The target is the glucose subfamily IIA component of the PTS system from Bacillota.

Target sequence: MFGFGKKEKEIYAPVDGELIQINQVNDPVFSTKAMGEGFAIDPSNGKIFSPIKGTVTSIFPTKHAIGLVDKDGLEVLIHIGIDTVELAGEGFELLVAEGAKVKPSTPLVKVDLDYLAEKGKEATTMIVFPNLKEKKLSIHPGVVEAAATIGTLE

Starting binder: NERKERVEKMKEIFKLQKEKVKKGKEKGYSVEDYLYSYSIPFIKDEEDKKVFEKLLKELEEEIKKEQ

Predicted structure:
């Protein structure tokens, strides 16, 4: 048994900003964890990277939500902003397509933060794990930089 | 069991979003658009899609009755 520690998956900040706990998000689907465990970042700029090494499985037509999966079947959903479906894709520039292989240094989408603010939209970006099951997420609030390790799943 | 869990998640999401969807509909936004991006992780096959569509129809009728 000695020497056989758990293999932890590293989770990376997808964007520069302030990491907050998911229960502080101004959207009850996320804050009550109906979408699963996760975290959010209030972004300081609009370049969104992958929080994991994996593959893009879905991109919503309005570009505000991106689904990912890793090699072990861990599902990740990135939801950019609150009520940003109402923008109908305006303010979002996709940098990847479905099926793309991604890693923490891979940019996924550029978000025009000034445009979102003009339209009265919060840019809070949620990262959730809908199929986490028994794994535990360890994430700490605070200022983060994109592609930096910010936590683990075990 | 896994389908039952996915269906329960979709129902929970629809319940949590009902008031926002009502306000969005009054502004001319699609009820389906509001709910789809929250629901997509739980739509794994055609049967899940049929459940989503049924829940969507039921919510639209419920909102209509309250107007």
């Amino acid at each position: 048994m000695f020497g056989f520690g758990k293999k932890e998956k590293e989770i990376y900040a997808p964007v520069d900003g302030e990491l907050i706990q998911i229960n502080q998000v101004n959207d009850p689907v996320f804050s009550t964890k109906a979408m699963g465990e996760g975290f959010a970042i209030d972004p300081s700029n609009g370049k969104i990277f992958s929080p994991i090494k994996g593959t893009v499985t879905s991109i919503f037509p309005t570009k505000h939500a991106i689904g990912l999966v890793d090699k072990d079947g861990l599902e990740v959903l990135i939801h950019i902003g609150i009520d940003t479906v109402e923008l109908a894709g305006e303010g979002f520039e996709l940098l990847v397509a479905e099926g793309a292989k991604v890693k923490p240094s891979t940019p996924l989408v550029k978000v025009d933060l000034d445009y979102l603010a003009e339209k009265g939209k919060e840019a809070t970006t949620m990262i959730v794990f809908p199929n986490l099951k028994e794994k535990k997420l360890s994430i700490h609030p605070g200022v983060v930089e994109a592609a930096a390790t910010i936590g683990t799943l075990e | 069991n896994e389908r039952k869990e996915r269906v329960e998640k979709m129902k929970e999401i629809f319940k949590l979003q009902k008031e926002k969807v009502k306000k969005g509909k009054e502004k001319g936004y699609s009820v389906e658009d509001y709910l789809y991006s929250y629901s997509i992780p739980f739509i794994k096959d055609e049967e899940d899609k049929k459940v989503f569509e049924k829940l969507l129809k039921e919510l639209e009728e419920e909102i209509k009755k309250e107007q």

All structures and binding effects here are computed, so however believable they seem, none is a measurement.

## Step 1: positions 16, 41 and 44

The binder gets phenylalanine in place of Leu16, glutamate in place of Pro41 and isoleucine in place of Lys44. It comes out far behind the starting design in the prediction.

The variant has no reliable pose, so only the old contacts offer clues. Leu16, in helix 1, rests on target Pro28 and Val29; Pro41, in helix 2, on target Met35 and Pro130; and loop residue Lys44 pairs with target Glu75. Putting a charge on a greasy patch while removing a salt bridge is plausibly costly.

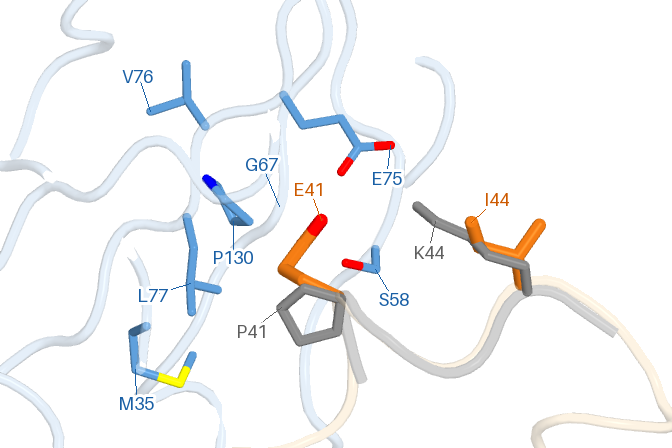
Glutamate in place of Pro41 and isoleucine in place of Lys44 near target Met35, Glu75 and Pro130, with old side chains gray, new ones orange and target residues blue. Only one of the repeated predictions is pictured each time, with dashes for its possible hydrogen bonds; the discussion ignores those that don't recur across predictions.

## Step 2: positions 5, 16 and 36

Glutamine in place of Glu5, phenylalanine in place of Leu16 and proline in place of Tyr36 give a design predicted to bind much worse.

Again the pose is uncertain. Glu5 only grazes target Lys133, while Tyr36 lies against target Phe60. Proline lacks a backbone NH and may disrupt helix 2, though Phe16, common to both steps so far, is also suspect.

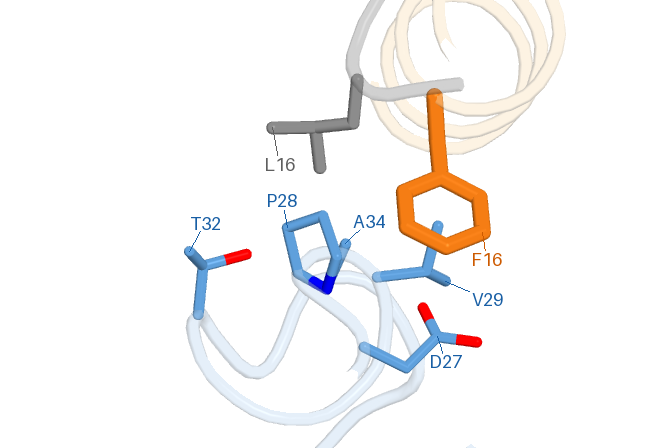
Phenylalanine in place of Leu16, overlaid on the earlier pose, beside target Pro28, Val29 and Thr32.

## Step 3: positions 9, 12 and 44

With methionine in place of Lys9, serine in place of Glu12 and valine in place of Lys44, the binder comes out behind in the prediction.

In helix 1, Lys9 hydrogen-bonds to the backbone of target Ala34, and Glu12 leans on the same residue. Methionine cannot donate that bond, serine is short, and both merely brush Ala34. Val44 also gives up the salt bridge to target Glu75, so each edit may contribute.

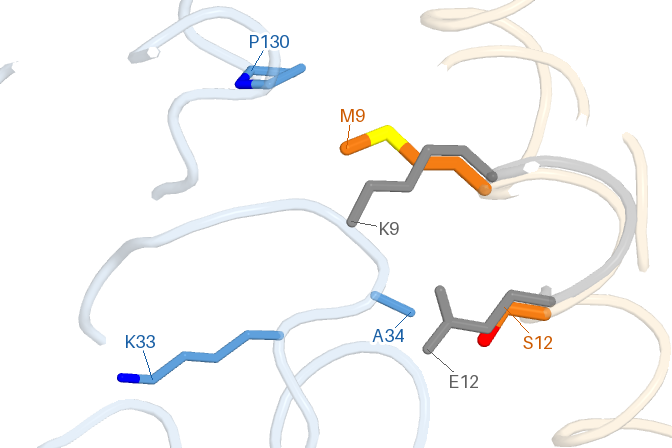
Methionine in place of Lys9 and serine in place of Glu12 near target Lys33, Ala34 and Pro130.

## Step 4: positions 34, 40 and 41

Helix 2 takes histidine in place of Tyr34, alanine in place of Ile40 and isoleucine in place of Pro41. This design is predicted to bind better and becomes the incumbent, carrying all three edits forward.

His34 trades tyrosine's hydrogen bond to target Glu86 for contact with target Val85. Ala40 settles on target Phe60, where Ile40 only skimmed target Ser58. Ile41 keeps the contact with target Pro130, though not Met35. Binder Lys20 loses its bridge to target Asp27, yet a smaller residue at 40 and a more regular helix without proline may outweigh that.

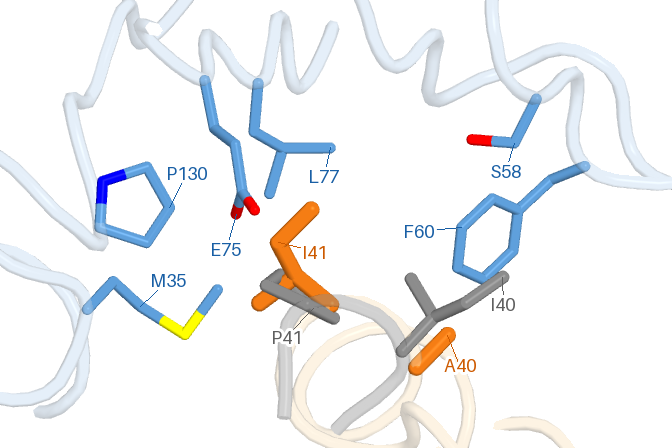
Isoleucine in place of Pro41 and alanine in place of Ile40 near target Met35, Phe60 and Pro130.

## Step 5: positions 35, 37 and 62

Next come phenylalanine in place of Leu35, aspartate in place of Ser37 and lysine in place of Glu62. The prediction puts them behind the incumbent.

Asp37 keeps serine's hydrogen bonds to target His64 and His79 and adds packing against both. Positions 35 and 62 have no lasting target contact before or after. Binder Phe42 slips off target Met35, but helix 1 gains contacts, so the interface does not clearly explain the decline.

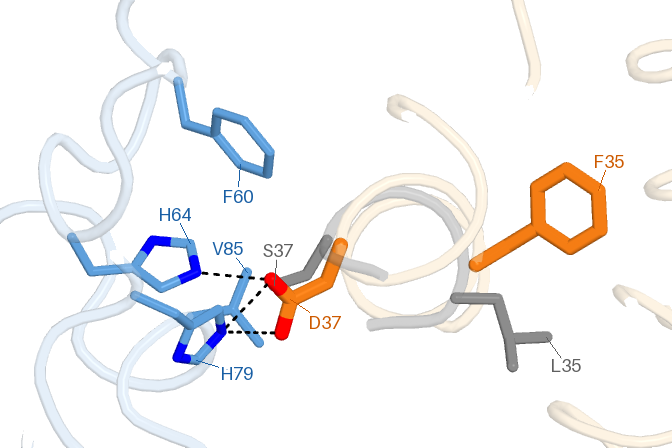
Aspartate in place of Ser37 and phenylalanine in place of Leu35, with target His64, His79 and Val85.

## Step 6: positions 16, 36 and 44

Tyrosine in place of Leu16, valine in place of Tyr36 and histidine in place of Lys44 leave the design far behind in the prediction.

Tyr16 still covers target Pro28 and Val29 and also reaches Thr32, while position 36 stays marginal to target Phe60. The clear loss is the bridge to target Glu75, which the shorter, mostly neutral histidine does not reproduce. A ring at 16 may also fit poorly despite touching more.

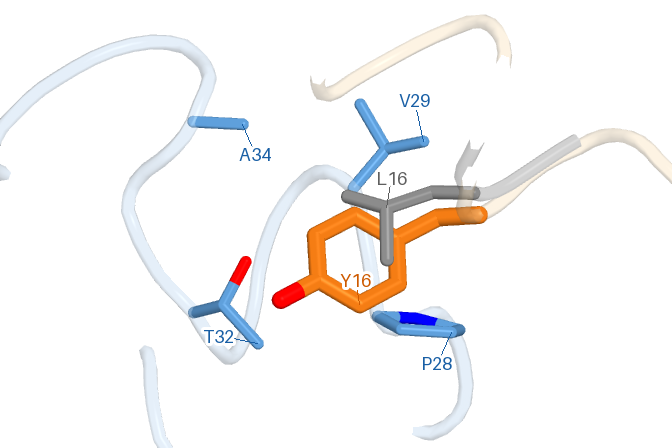
Tyrosine in place of Leu16 beside target Pro28, Val29 and Thr32.

## Step 7: positions 11, 37 and 41

This step tries arginine in place of Lys11, proline in place of Ser37 and valine in place of Ile41. It finishes about level in the prediction, and the incumbent stays.

Position 11 stays clear of the target. Pro37 gives up the hydrogen bonds to target His64 and His79 but nestles against Phe60, His64 and Val85. Val41, branched and hydrophobic like isoleucine, holds target Pro130 and adds Leu77. New packing may offset the lost polar contacts.

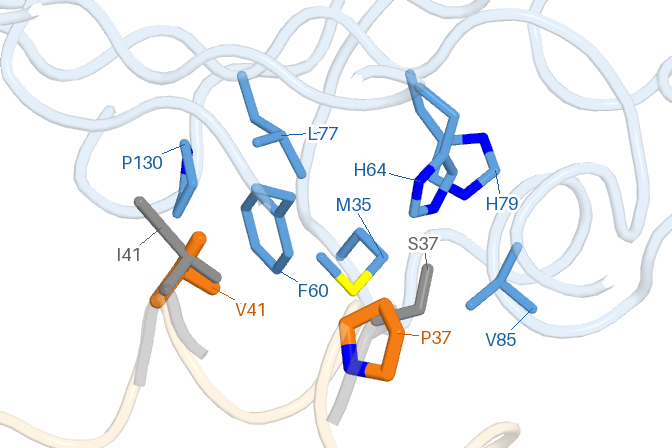
Proline in place of Ser37 and valine in place of Ile41 near target Phe60, His64, Leu77 and Pro130.

## Step 8: positions 29, 38 and 44

The binder is predicted to bind worse with phenylalanine in place of Tyr29, histidine in place of Tyr38 and glycine in place of Lys44.

Loop residue 29 lies on target Glu86 either way. Tyr38 hydrogen-bonds to target Asp27 and spreads over Val29, Phe30 and Met35; the smaller histidine keeps the bond but no longer reaches Met35. Gly44 cannot pair with target Glu75. Both losses probably matter.

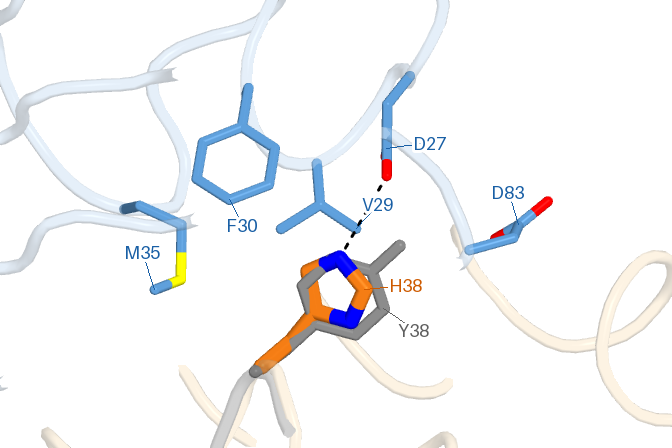
Histidine in place of Tyr38 among target Asp27, Val29, Phe30 and Met35.

## Step 9: positions 29, 42 and 44

Here the edits are lysine in place of Tyr29, alanine in place of Phe42 and leucine in place of Lys44. Predicted binding is far worse.

All three positions let go of the target. Lys29 finds no steady pairing with target Glu86, despite the opposite charge. Ala42 is too small to cover target Met35 and Pro130, and Leu44 offers target Glu75 no charge. Binder Ile41 picks up Met35, apparently too little to compensate.

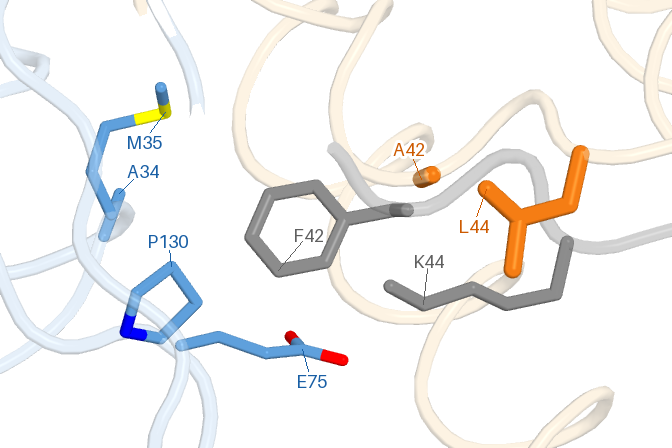
Alanine in place of Phe42 and leucine in place of Lys44 near target Met35, Glu75 and Pro130.

## Step 10: positions 2, 16 and 41

Aspartate in place of Glu2, alanine in place of Leu16 and alanine in place of Ile41 come out far behind in the prediction.

Position 2 loses only a faint touch on target Lys133. Ala16 still meets target Pro28 and Val29, but with less surface, and Ala41 hardly reaches target Pro130. Binder Ser37 also drops its bond to target His64. Thinner hydrophobic packing on both helices is the likely cause.

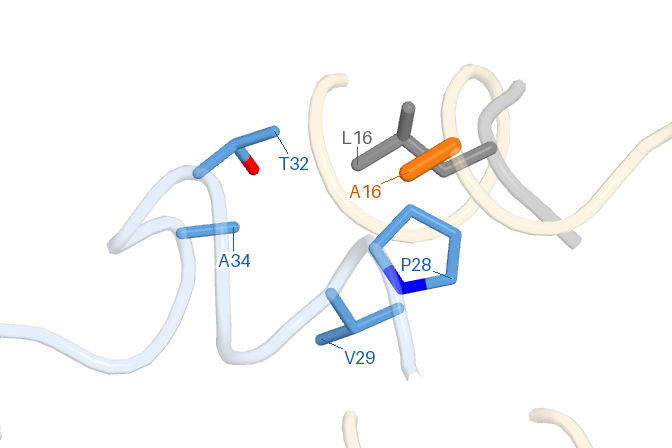
Alanine in place of Leu16 beside target Pro28 and Val29.

## Step 11: positions 4, 24 and 27

Helix 1 receives glutamate in place of Lys4, alanine in place of Gly24 and arginine in place of Lys27. The result comes out ahead in the prediction and is the new incumbent.

None of the old residues holds the target, and neither does Glu4. Arg27 forms a salt bridge with target Glu86, despite sitting near the positive target Lys121. Ala24 brushes Glu86 and may steady the helix, as alanine often does relative to glycine. Binder His34 now hydrogen-bonds to Glu86 too, and binder Lys20 regains target Asp27. Better pairing with these acids plausibly explains the gain.

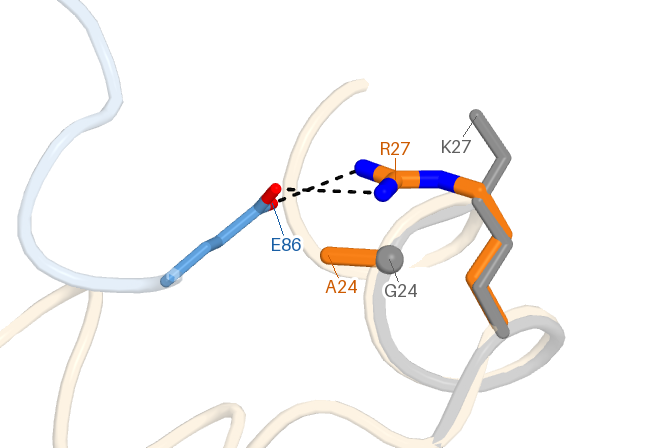
Arginine in place of Lys27 and alanine in place of Gly24 beside target Glu86.

## Step 12: positions 17, 36 and 37

Alanine in place of Gln17, methionine in place of Tyr36 and aspartate in place of Ser37 are predicted to bind better, and all three join the incumbent.

Ala17 loosens the contact with target Val29, and Met36, like tyrosine, only grazes target Phe60. Asp37 again hydrogen-bonds to target His64 and His79 while packing against both, a natural fit for a carboxylate. However, the same edit is in step 5, which falls behind, so the accompanying edits or the changed background must matter too.

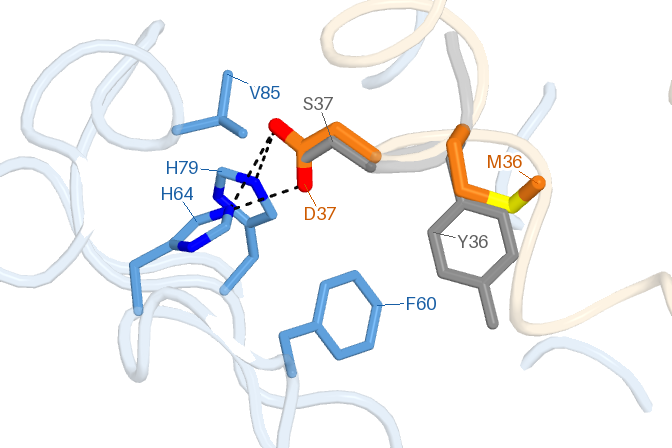
Aspartate in place of Ser37 and methionine in place of Tyr36 near target Phe60, His64 and His79.

## Step 13: positions 20, 33 and 42

With isoleucine in place of Lys20, serine in place of Asp33 and tryptophan in place of Phe42, the design drops far behind in the prediction.

The binder shifts on the target. Ile20 abandons the salt bridges to target Asp27 and Asp83 for Pro28, Val29 and Thr32. Trp42 leaves target Met35 and extends toward Glu75 and Leu77, while position 33 remains peripheral. Helix 1 loses contacts with target Ala34, suggesting that the missing charge, the larger ring or both unseat it.

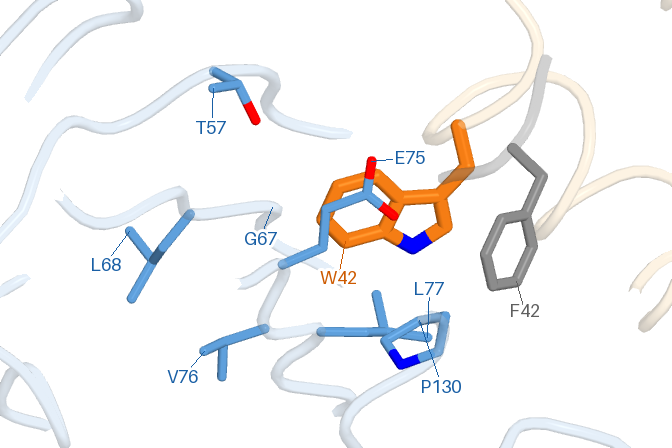
Tryptophan in place of Phe42, with the old binder overlaid on the new pose, near target Glu75, Leu77 and Pro130.

## Step 14: positions 2, 12 and 44

Lysine in place of Glu2, methionine in place of Glu12 and arginine in place of Lys44 make little predicted difference, so the incumbent stands.

Lys2 loses a marginal contact with target Lys133, and Met12 sits more loosely on target Ala34. Arg44 preserves the bridge to target Glu75. Every other replacement at 44 belongs to a design that falls behind, suggesting that positive charge is what counts.

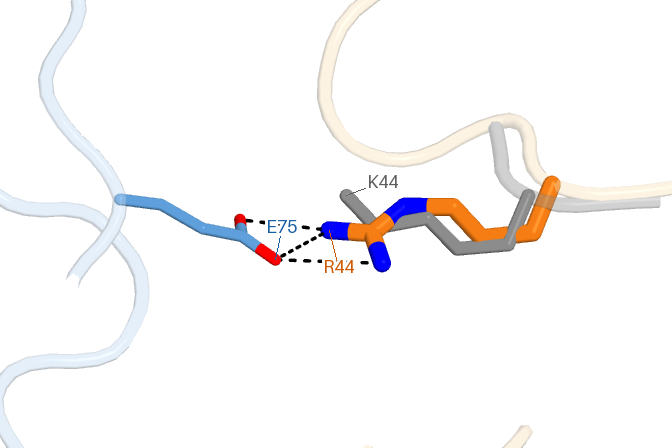
Arginine in place of Lys44 beside target Glu75.

## Step 15: positions 37, 38 and 42

Glutamate in place of Asp37, glutamate in place of Tyr38 and tyrosine in place of Phe42 yield far worse predicted binding.

Glu37 retains the bonds to target His64 and His79, making it the least obvious culprit. Glu38 sets a negative charge beside target Asp27 and loses Phe30 and Met35. Tyr42 hydrogen-bonds to the backbone of target Ala34 but leaves Met35 and Pro130. Repulsion and lost hydrophobic cover probably combine.

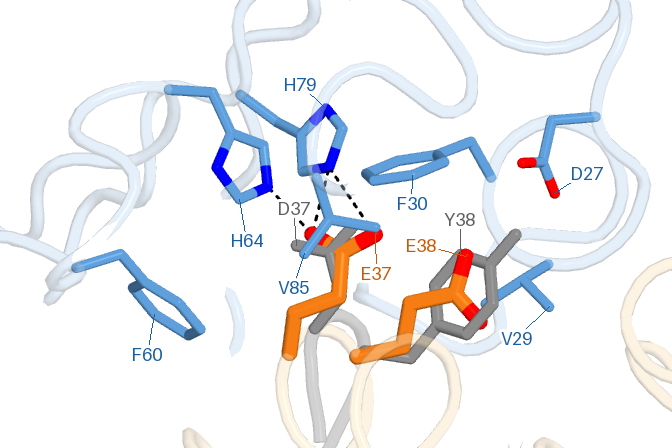
Glutamate in place of both Asp37 and Tyr38 near target Asp27, Phe30, His64 and His79.

## Step 16: positions 16, 34 and 37

Valine in place of Leu16, valine in place of His34 and tyrosine in place of Asp37 also come out far behind in the prediction.

Val16 swaps target Thr32 for Pro28 while keeping Val29. Val34 loses histidine's whole hold on target Asp83, Val85 and Glu86. Tyr37 gains hydrogen bonds to target Asp83 and Thr84 but drops the one to His64, and binder Lys9 releases target Ala34. The new bonds seemingly cannot repay these losses.

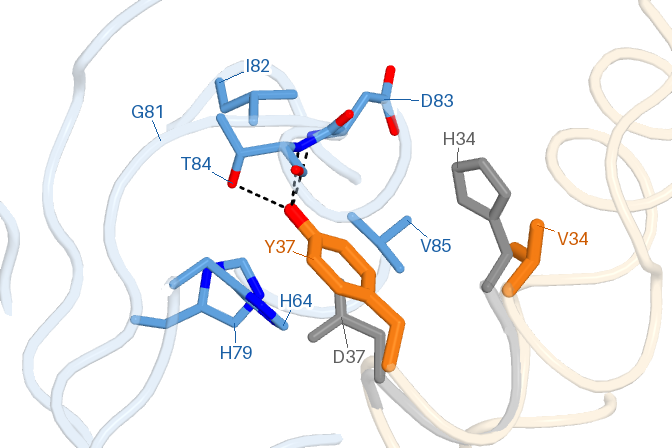
Tyrosine in place of Asp37 and valine in place of His34 near target His64, His79, Asp83 and Val85.

## What this target wants

The best design is the incumbent from step 12, which combines the edits of steps 4, 11 and 12. It is predicted to bind far better than the start, with a confidently modelled interface.

Final binder: NEREERVEKMKEIFKLAKEKVKKAKERGYSVEDHLMDYSAIFIKDEEDKKVFEKLLKELEEEIKKEQ

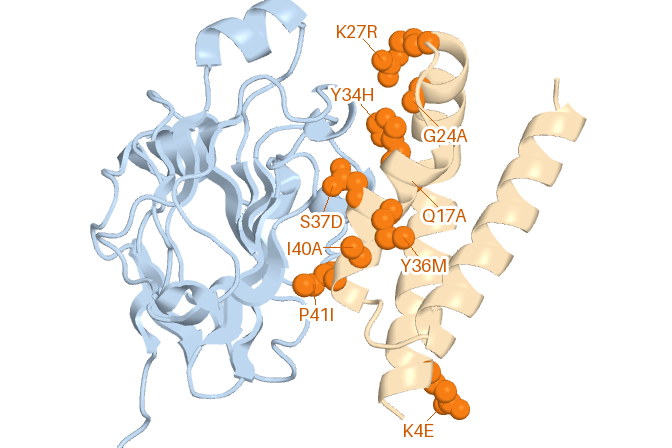
The whole final complex, with the target pale blue, the binder pale orange and side chains that differ from the start as orange spheres.

Since edits always come in groups, these preferences are inferences. The predictions favor a hydrophobic center: binder Leu16 on target Val29, Tyr38 across target Val29, Phe30 and Met35 with a hydrogen bond to Asp27, and Phe42 on target Met35 and Pro130. Beside them, binder position 41 suits isoleucine or valine, and a small Ala40 fits against target Phe60.

Around that center, they favor partners for the target's acids: Lys20 for Asp27 and Asp83, Arg27 and His34 for Glu86, and lysine or arginine at 44 for Glu75. Binder Lys9 holds the backbone of target Ala34. Binder Asp37 suits target His64 and His79, though serine and proline also appear workable.

The predictions argue against resizing binder residues 16 or 42, putting an acid at 38 or 41, shrinking 41 to alanine, and removing the positive charge at 20 or 44.